# Minibinder design review: lysozyme inhibitor LprI

The target was the lysozyme inhibitor LprI N-terminal domain-containing protein from Methyloceanibacter methanicus.

Target sequence: MLIVAWLLSLSVLSANADPEDGPDRLEAANKVIKKKSEELRTRCLENPDIYLPSDAPDYLQGELYERFCWCYGVNSARMGMAELIRKGADGVKSVRTADRYAHAKCYQQAVELGKQQ

Starting binder sequence: MDKKIDELLSEDVVKFFEKIASGDPEAKELYDELKEKIWELMEEAKEEEKEKLQNVFNILYIVAEAGPAFFPGGKVDEEYIKKLLKYLIKILD

Backbone model:
Amino acid sequence: MLIVAWLLSLSVLSANADPEDGPDRLEAANKVIKKKSEELRTRCLENPDIYLPSDAPDYLQGELYERFCWCYGVNSARMGMAELIRKGADGVKSVRTADRYAHAKCYQQAVELGKQQ
Amino acid sequence: MDKKIDELLSEDVVKFFEKIASGDPEAKELYDELKEKIWELMEEAKEEEKEKLQNVFNILYIVAEAGPAFFPGGKVDEEYIKKLLKYLIKILD
């Protein structure tokens, strides 16, 4: 599912670097990051049983959960886009790794923030 | 705010692009400084300004993570870097 959406994004990013293409490549990448961030954040918000491990602290709900989903969506999107720019289609496996890393990082940050509240 | 943003996007961003394009390891330290400046601006920003600053951060992040591969031939090209800077200024307007 996520892999297919990322593959469609490759058609927006030229693999050949032309001096005139720099700003267009950045604009396209930014648009993809914003779109993917929103999609991932929404899926996260709608599916806490999927995105929270079974042993997640009870306080991971409400505003704190929203912050976790926002962190996850934006970081997964940024990292995934960077991998696709760096590696092209070969970066698809790295997008999955980036998604797992973003999830773990943002989950740990949310857990720690919740302990301080 | 506008003056701080203009200062952010002038000399330091050009140096950052140049160091990334040449593979200079000092690019990471400069990127970390730019990131902190953007976060400081975001704390004072109104909602509209925050979205624009997030767009700038996305772009700097992409360039930092893609490294020299983002630049044609992995080479410092002044005109290419000027075009990138003009784009960043445009998205902040």

All structures and outcomes described here come from computational prediction and assessment of the binding interface, not from measurement.

## The polar face of helix 3 and the flank of helix 4

Trial 1 changed the binder's asparagine 58 to lysine and ranked far lower than the starting design, the initial baseline. Asn58, in helix 3, had hydrogen bonded to the target's Asn30 and Arg78 while resting against Ile33. The variant could not be placed on the target with confidence. A short amide both donates and accepts hydrogen bonds, whereas lysine only donates and probably brought an unwelcome positive charge near Arg78.

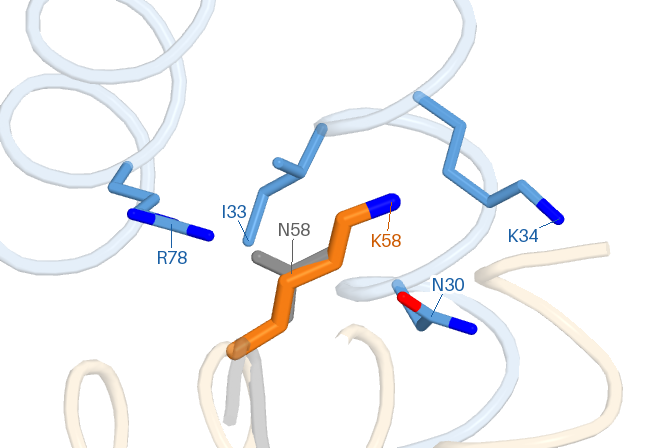
Asparagine 58 to lysine, overlaid on the baseline pose near target Asn30, Ile33, Lys34 and Arg78, with the old side chain gray, the new one orange and target residues blue. Here and below, any dashes link polar atoms that lie close in one sampled model; the text goes by what most predictions agree on, which may be fewer bonds.

In trial 2, tyrosine 87 to asparagine in helix 4 was predicted to be neutral, and the baseline stayed. The tyrosine had lain across the target's Pro23, Leu26 and Glu27, while asparagine only grazed Glu27. Elsewhere, binder Ile59 reached target Asn30 and binder Phe70 reached target Ile85, although Phe70 lost a backbone hydrogen bond to Arg25 and binder Glu65 left target Ala82. The new contacts may have offset the losses.

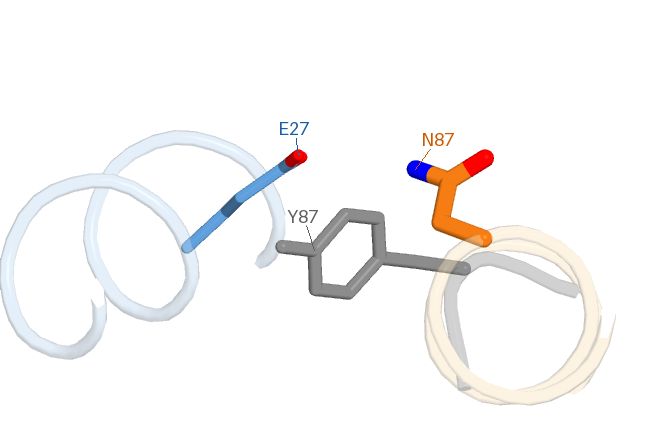
Tyrosine 87 to asparagine beside target Glu27, with the earlier binder overlaid on the new pose.

Trial 3, glutamate 51 to tyrosine in helix 3, was predicted to be strongly deleterious. Glu51 had formed a salt bridge with the target's Lys34, and the variant had no reliable binding pose. A bulky, uncharged ring cannot make that ion pair, which suggests that the charge mattered here.

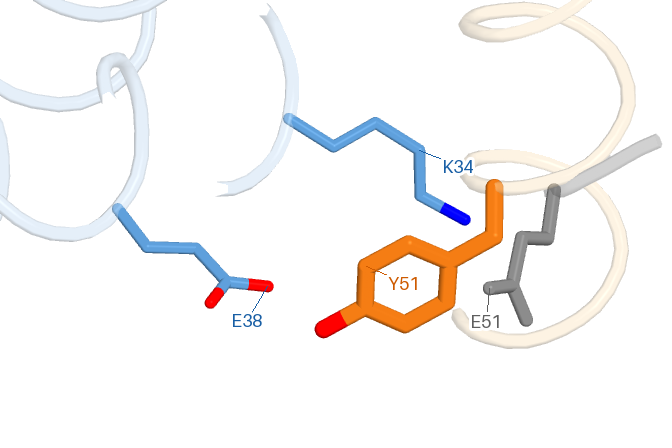
Glutamate 51 to tyrosine, with target Lys34 and Glu38.

## The patches around target Arg86 and Pro23

Trial 4 changed glutamate 65 to proline and ranked much lower. From helix 3, Glu65 had touched the target's Ala82 and engaged Arg86 through both a salt bridge and a backbone hydrogen bond. The modelled pose became uncertain. Proline removes the charge and tends to distort a helix, and either could have contributed.

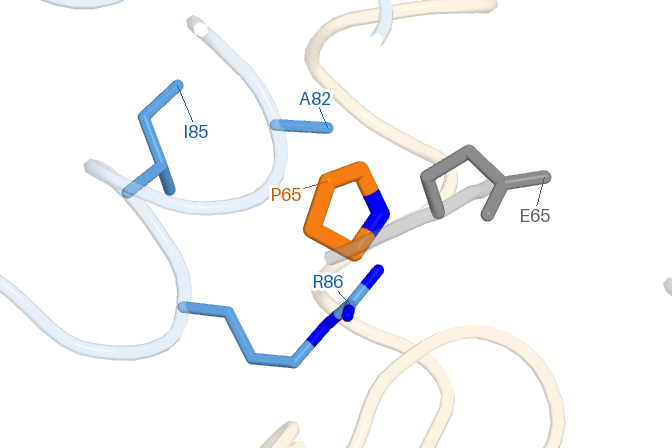
Glutamate 65 to proline, superimposed on the baseline pose near target Ala82, Ile85 and Arg86.

Trial 5 combined glutamate 65 to leucine with leucine 84 to valine, and the pair was predicted to be strongly deleterious. No dependable pose emerged. Leucine could not replace the salt bridge to the target's Arg86. In helix 4, Leu84 had covered the target's Gly22, Pro23 and Leu26, and valine is shorter and less suited to a helix. The effects of the two edits could not be separated.

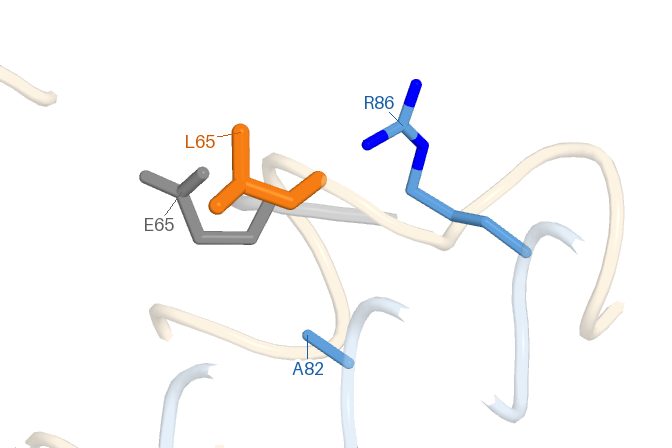
Glutamate 65 to leucine, with target Ala82 and Arg86.

With glutamate 65 to aspartate, trial 6 ranked lower, though less severely than the other edits so far at this position. The pose was again uncertain. Aspartate keeps the negative charge but is shorter and a poorer helix former, so charge alone appeared insufficient to reproduce glutamate's fit against the target's Ala82 and Arg86.

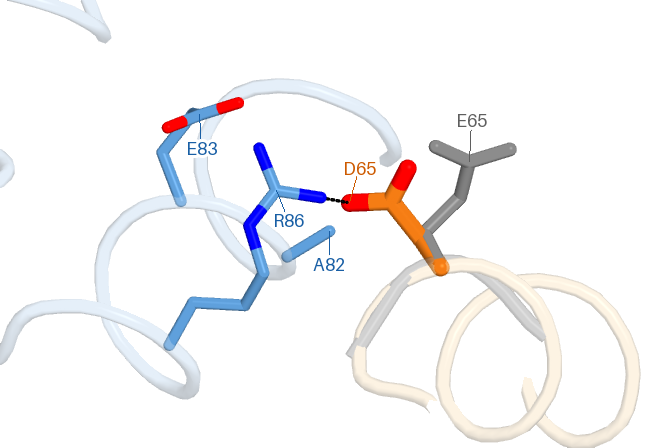
Glutamate 65 to aspartate, with target Ala82, Glu83 and Arg86.

Trial 7, tyrosine 87 to phenylalanine, was predicted to be beneficial and became the baseline. The ring still covered the target's Pro23, Leu26 and Glu27. Around it, binder Ile62 and Val63 gained contact with Leu26 as binder Leu84 lost it. The backbone hydrogen bond to target Arg25 passed from binder Phe70 to Ala69, and binder Glu65 left target Ala82. Removing the hydroxyl may have let the ring and its neighbours settle better on this largely nonpolar patch.

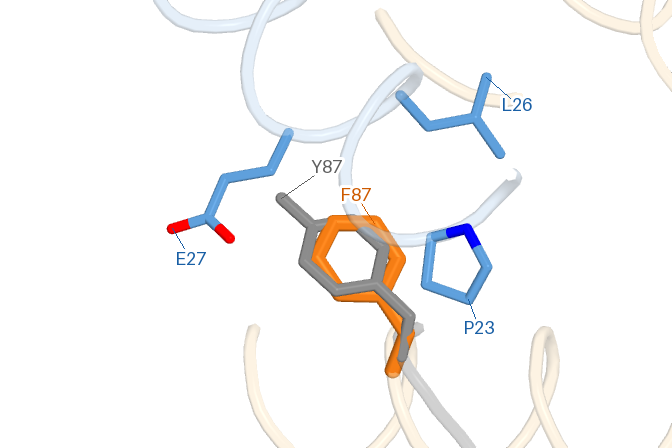
Tyrosine 87 to phenylalanine, with target Pro23, Leu26 and Glu27.

In trial 8, glutamate 65 to serine ranked far below the new baseline. Glu65's remaining contact had been its salt bridge to the target's Arg86, which a small neutral side chain cannot form, and the variant gave no trustworthy pose. This particular baseline seemed to depend on that interaction.

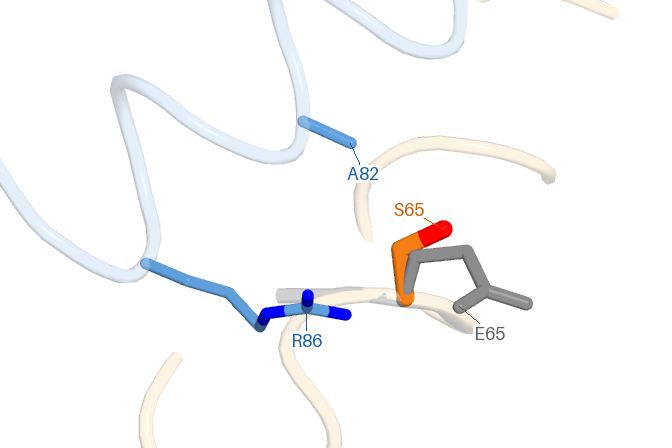
Glutamate 65 to serine, with target Ala82 and Arg86.

## The Arg78 region, the end of helix 3 and positions off the interface

Trial 9 changed glutamine 54 to asparagine in helix 3 and was predicted to be strongly deleterious. Both amides hydrogen bonded to the target's Arg78. Elsewhere, binder Asn55 lost its hydrogen bond to target Lys34, while binder Lys90 gained a salt bridge with target Glu27. That modest exchange did not explain so large a drop.

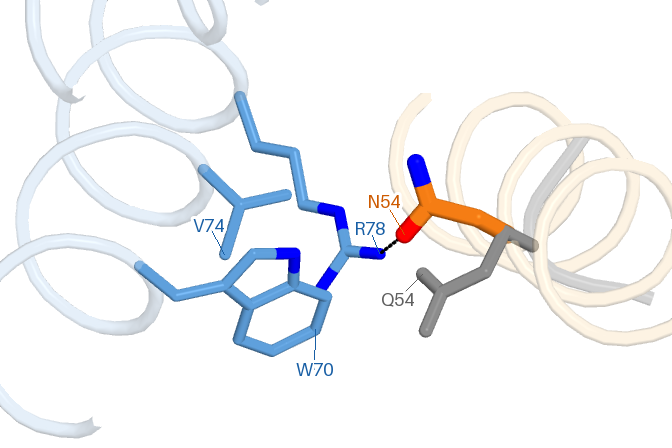
Glutamine 54 to asparagine, with target Trp70, Val74 and Arg78.

Aspartate 6 to glutamate, in trial 10, ranked lower. Neither side chain at this helix 1 position made lasting contact with the target, so the contacts offered no explanation.

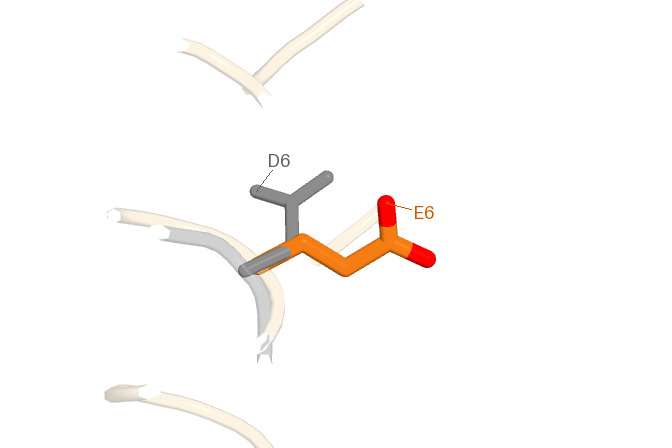
Aspartate 6 to glutamate, with no target residue near enough to be shown.

Trial 11 changed the binder's phenylalanine 70 to methionine and ranked far lower. At the end of helix 3, methionine touched the same target residues as the ring had, Arg25, Leu26 and Ile85, and binder Ala69 also reached Ile85. Since no contact was lost, any reason is tentative, but a flexible chain may fill this site less well than a broad, rigid ring.

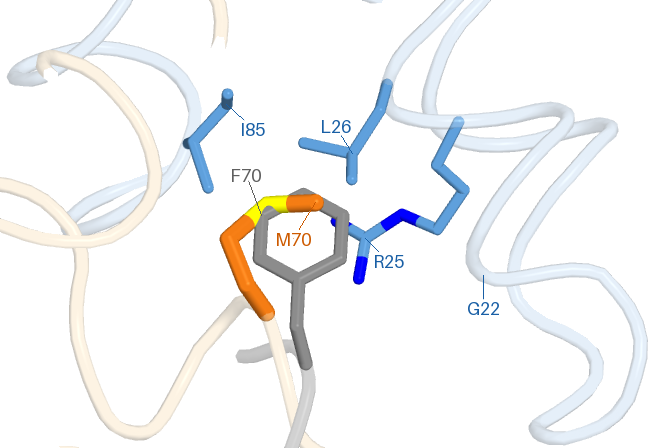
Phenylalanine 70 to methionine, with target Gly22, Arg25, Leu26 and Ile85.

Trial 12 paired phenylalanine 57 to methionine with glutamate 65 to serine. It ranked higher, and both edits entered the baseline. In helix 3, Phe57 had leaned against the target's Arg78, which methionine only brushed. Ser65 gave up the salt bridge and made just faint contact with the target's Ala82 and Arg86.

The serine edit alone had been strongly deleterious on the same baseline, so Met57 made the difference in that setting, although it was never tried by itself. Thinner contacts did not explain the gain. Perhaps removing the ring let the helix sit in a way that no longer needed the salt bridge.

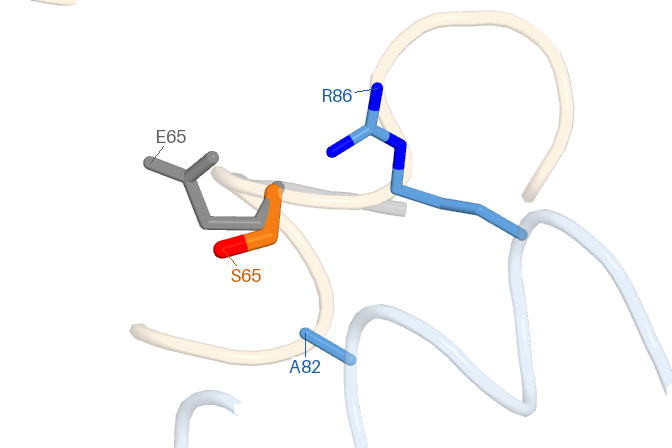
Glutamate 65 to serine as part of the paired edit, with target Ala82 and Arg86.

In trial 13, lysine 50 to alanine was predicted to be beneficial and was carried forward. Neither residue had a persistent target contact, so the effect was presumably indirect. Alanine may have steadied helix 3, or losing a positive charge may have suited a target surface bearing Lys34 and Arg78.

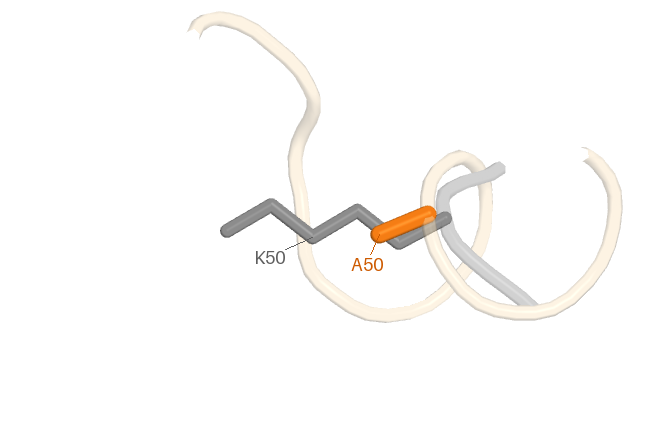
Lysine 50 to alanine, with no target residue within drawing range.

Trial 14 brought together aspartate 6 to glutamate and glutamine 54 to asparagine, and ranked higher, becoming the baseline. Position 6 remained away from the target. Gln54 had by then only skimmed the target's Val74 and Arg78, whereas Asn54 lay against Trp70 and hydrogen bonded to Arg78.

Those contacts offer a plausible reason, but neither edit was isolated on this baseline. Each had been deleterious alone, before Ala50, Met57 and Ser65 were adopted. The reversal could reflect the pairing, the altered surroundings or variability in the predictions.

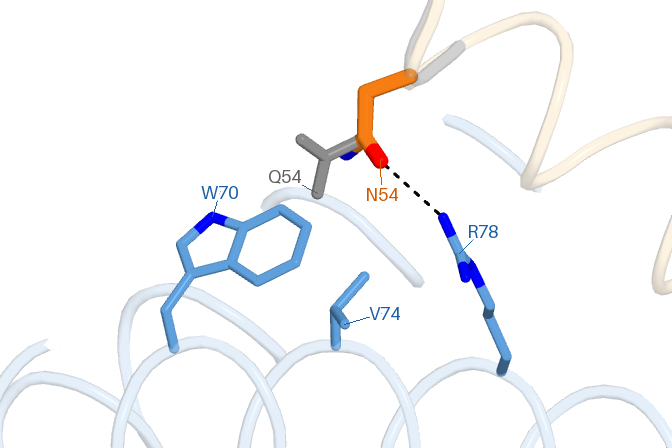
Glutamine 54 to asparagine as part of the paired edit, with target Trp70, Val74 and Arg78.

## The hydrophobic centre and its borders

Trial 15, isoleucine 62 to aspartate, was predicted to be strongly deleterious. From the middle of helix 3, Ile62 had nestled among the target's Leu26, Ile33, Met81, Ala82 and Ile85. The variant had no convincing pose, probably because it both removed hydrophobic bulk and put a charge in a site with little to compensate for the loss of surrounding water.

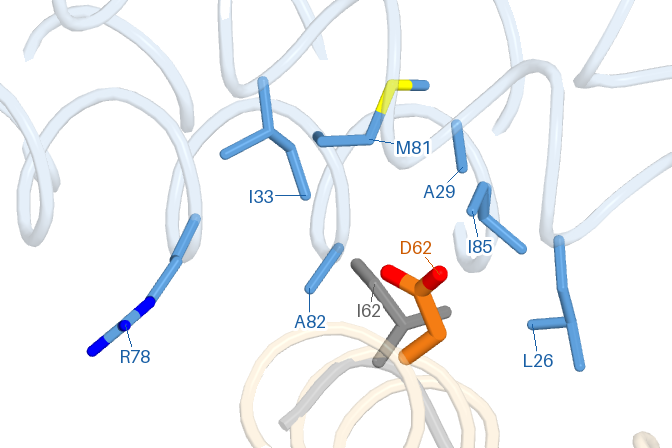
Isoleucine 62 to aspartate, overlaid on the baseline pose among target Leu26, Ala29, Ile33, Arg78, Met81, Ala82 and Ile85.

Trial 16 returned to phenylalanine 70 to methionine, which ranked far lower on this baseline too. Methionine kept contact with the target's Leu26 but lost Arg25 and Ile85. Binder Ala66 also came away from Ile85, and binder Ala69 lost its backbone hydrogen bond to Arg25. A large drop in both settings, with or without lost contacts, suggested that the ring's shape mattered beyond simple hydrophobicity.

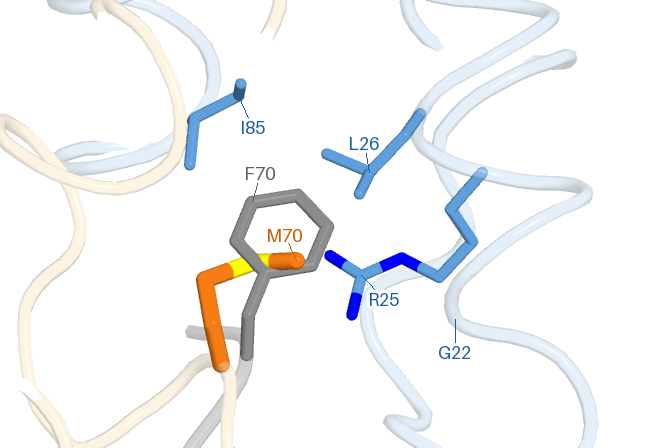
Phenylalanine 70 to methionine on the updated baseline, with target Gly22, Arg25, Leu26 and Ile85.

In trial 17, asparagine 55 to tyrosine together with phenylalanine 87 to lysine ranked much lower. Asn55 had sat against the target's Asn30 and Lys34, and Phe87 across Pro23, Leu26 and Glu27. The variant could not be positioned reliably. Tyrosine may have crowded the polar patch, or lysine may have suited the nonpolar one poorly despite the nearby Glu27, but neither edit was tested alone.

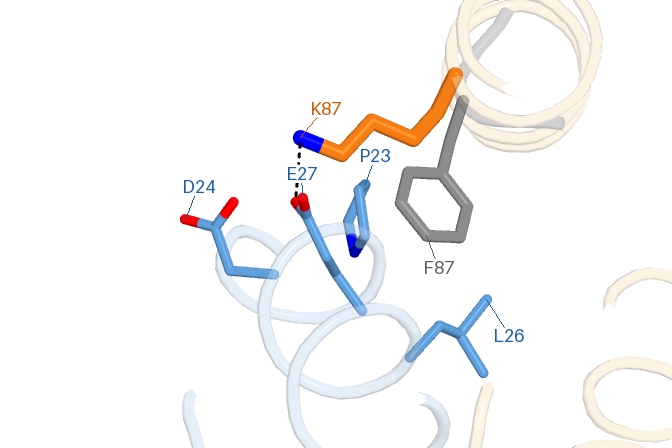
Phenylalanine 87 to lysine, with target Pro23, Asp24, Leu26 and Glu27.

Trial 18 combined glutamate 51 to alanine with alanine 69 to proline and was predicted to be strongly deleterious, leaving the baseline in place. The pose was again in doubt. Ala51 could not form the salt bridge to the target's Lys34, and proline may have distorted the backbone where Ala69 had hydrogen bonded to target Arg25. Either edit, or both, could have been responsible.

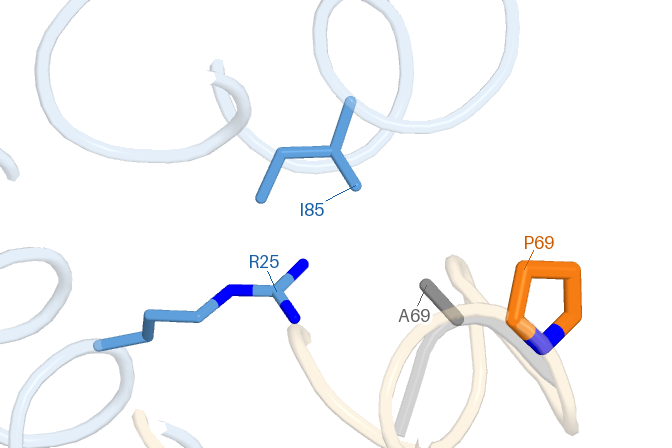
Alanine 69 to proline, with target Arg25 and Ile85.

## The resulting interface

The best design came from trial 14. It ranked far higher than the start and had a confidently predicted interface. It differed from the start by carrying Glu6, Ala50, Asn54, Met57, Ser65 and Phe87.

Final binder sequence: MDKKIEELLSEDVVKFFEKIASGDPEAKELYDELKEKIWELMEEAKEEEAEKLNNVMNILYIVASAGPAFFPGGKVDEEYIKKLLKFLIKILD

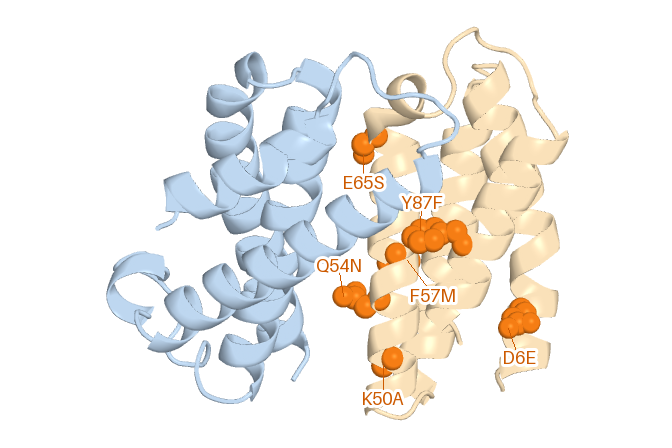
The whole final complex, with the target pale blue, the binder pale orange and side chains that differ from the start shown as orange spheres.

The predictions favored a hydrophobic centre built on the target's Leu26, Ile33, Met81, Ala82 and Ile85. Binder Ile62 filled it, supported by Ile59, Val63, Tyr61 and Ala66, while Phe70 spanned the target's Arg25, Leu26 and Ile85. Helix 4 extended the interface over the target's Pro19, Gly22 and Pro23 through Tyr80, Lys83, Leu84 and Phe87, with Tyr80 and Lys83 also hydrogen bonding to the target backbone. Phenylalanine was preferred to tyrosine at binder position 87, although asparagine had been about as good as tyrosine.

Beside that centre, the predictions favored closely matched polar partners: an acidic side chain at binder position 51 for target Lys34, and a short amide at 58 for target Asn30 and Arg78. Binder Asn54 added contacts with target Trp70 and Arg78, but was favored only together with Glu6 on a later baseline. Likewise, the salt bridge to target Arg86 proved dispensable only when Ser65 was accompanied by Met57, so these edits are best carried over in their tested combinations.

The predictions argued against aspartate in the hydrophobic site at binder position 62, lysine at 58, methionine in place of the ring at 70, and loss of the acid at 51. Both variants that put proline in helix 3 also ranked far lower, though each risked a contact to the target as well.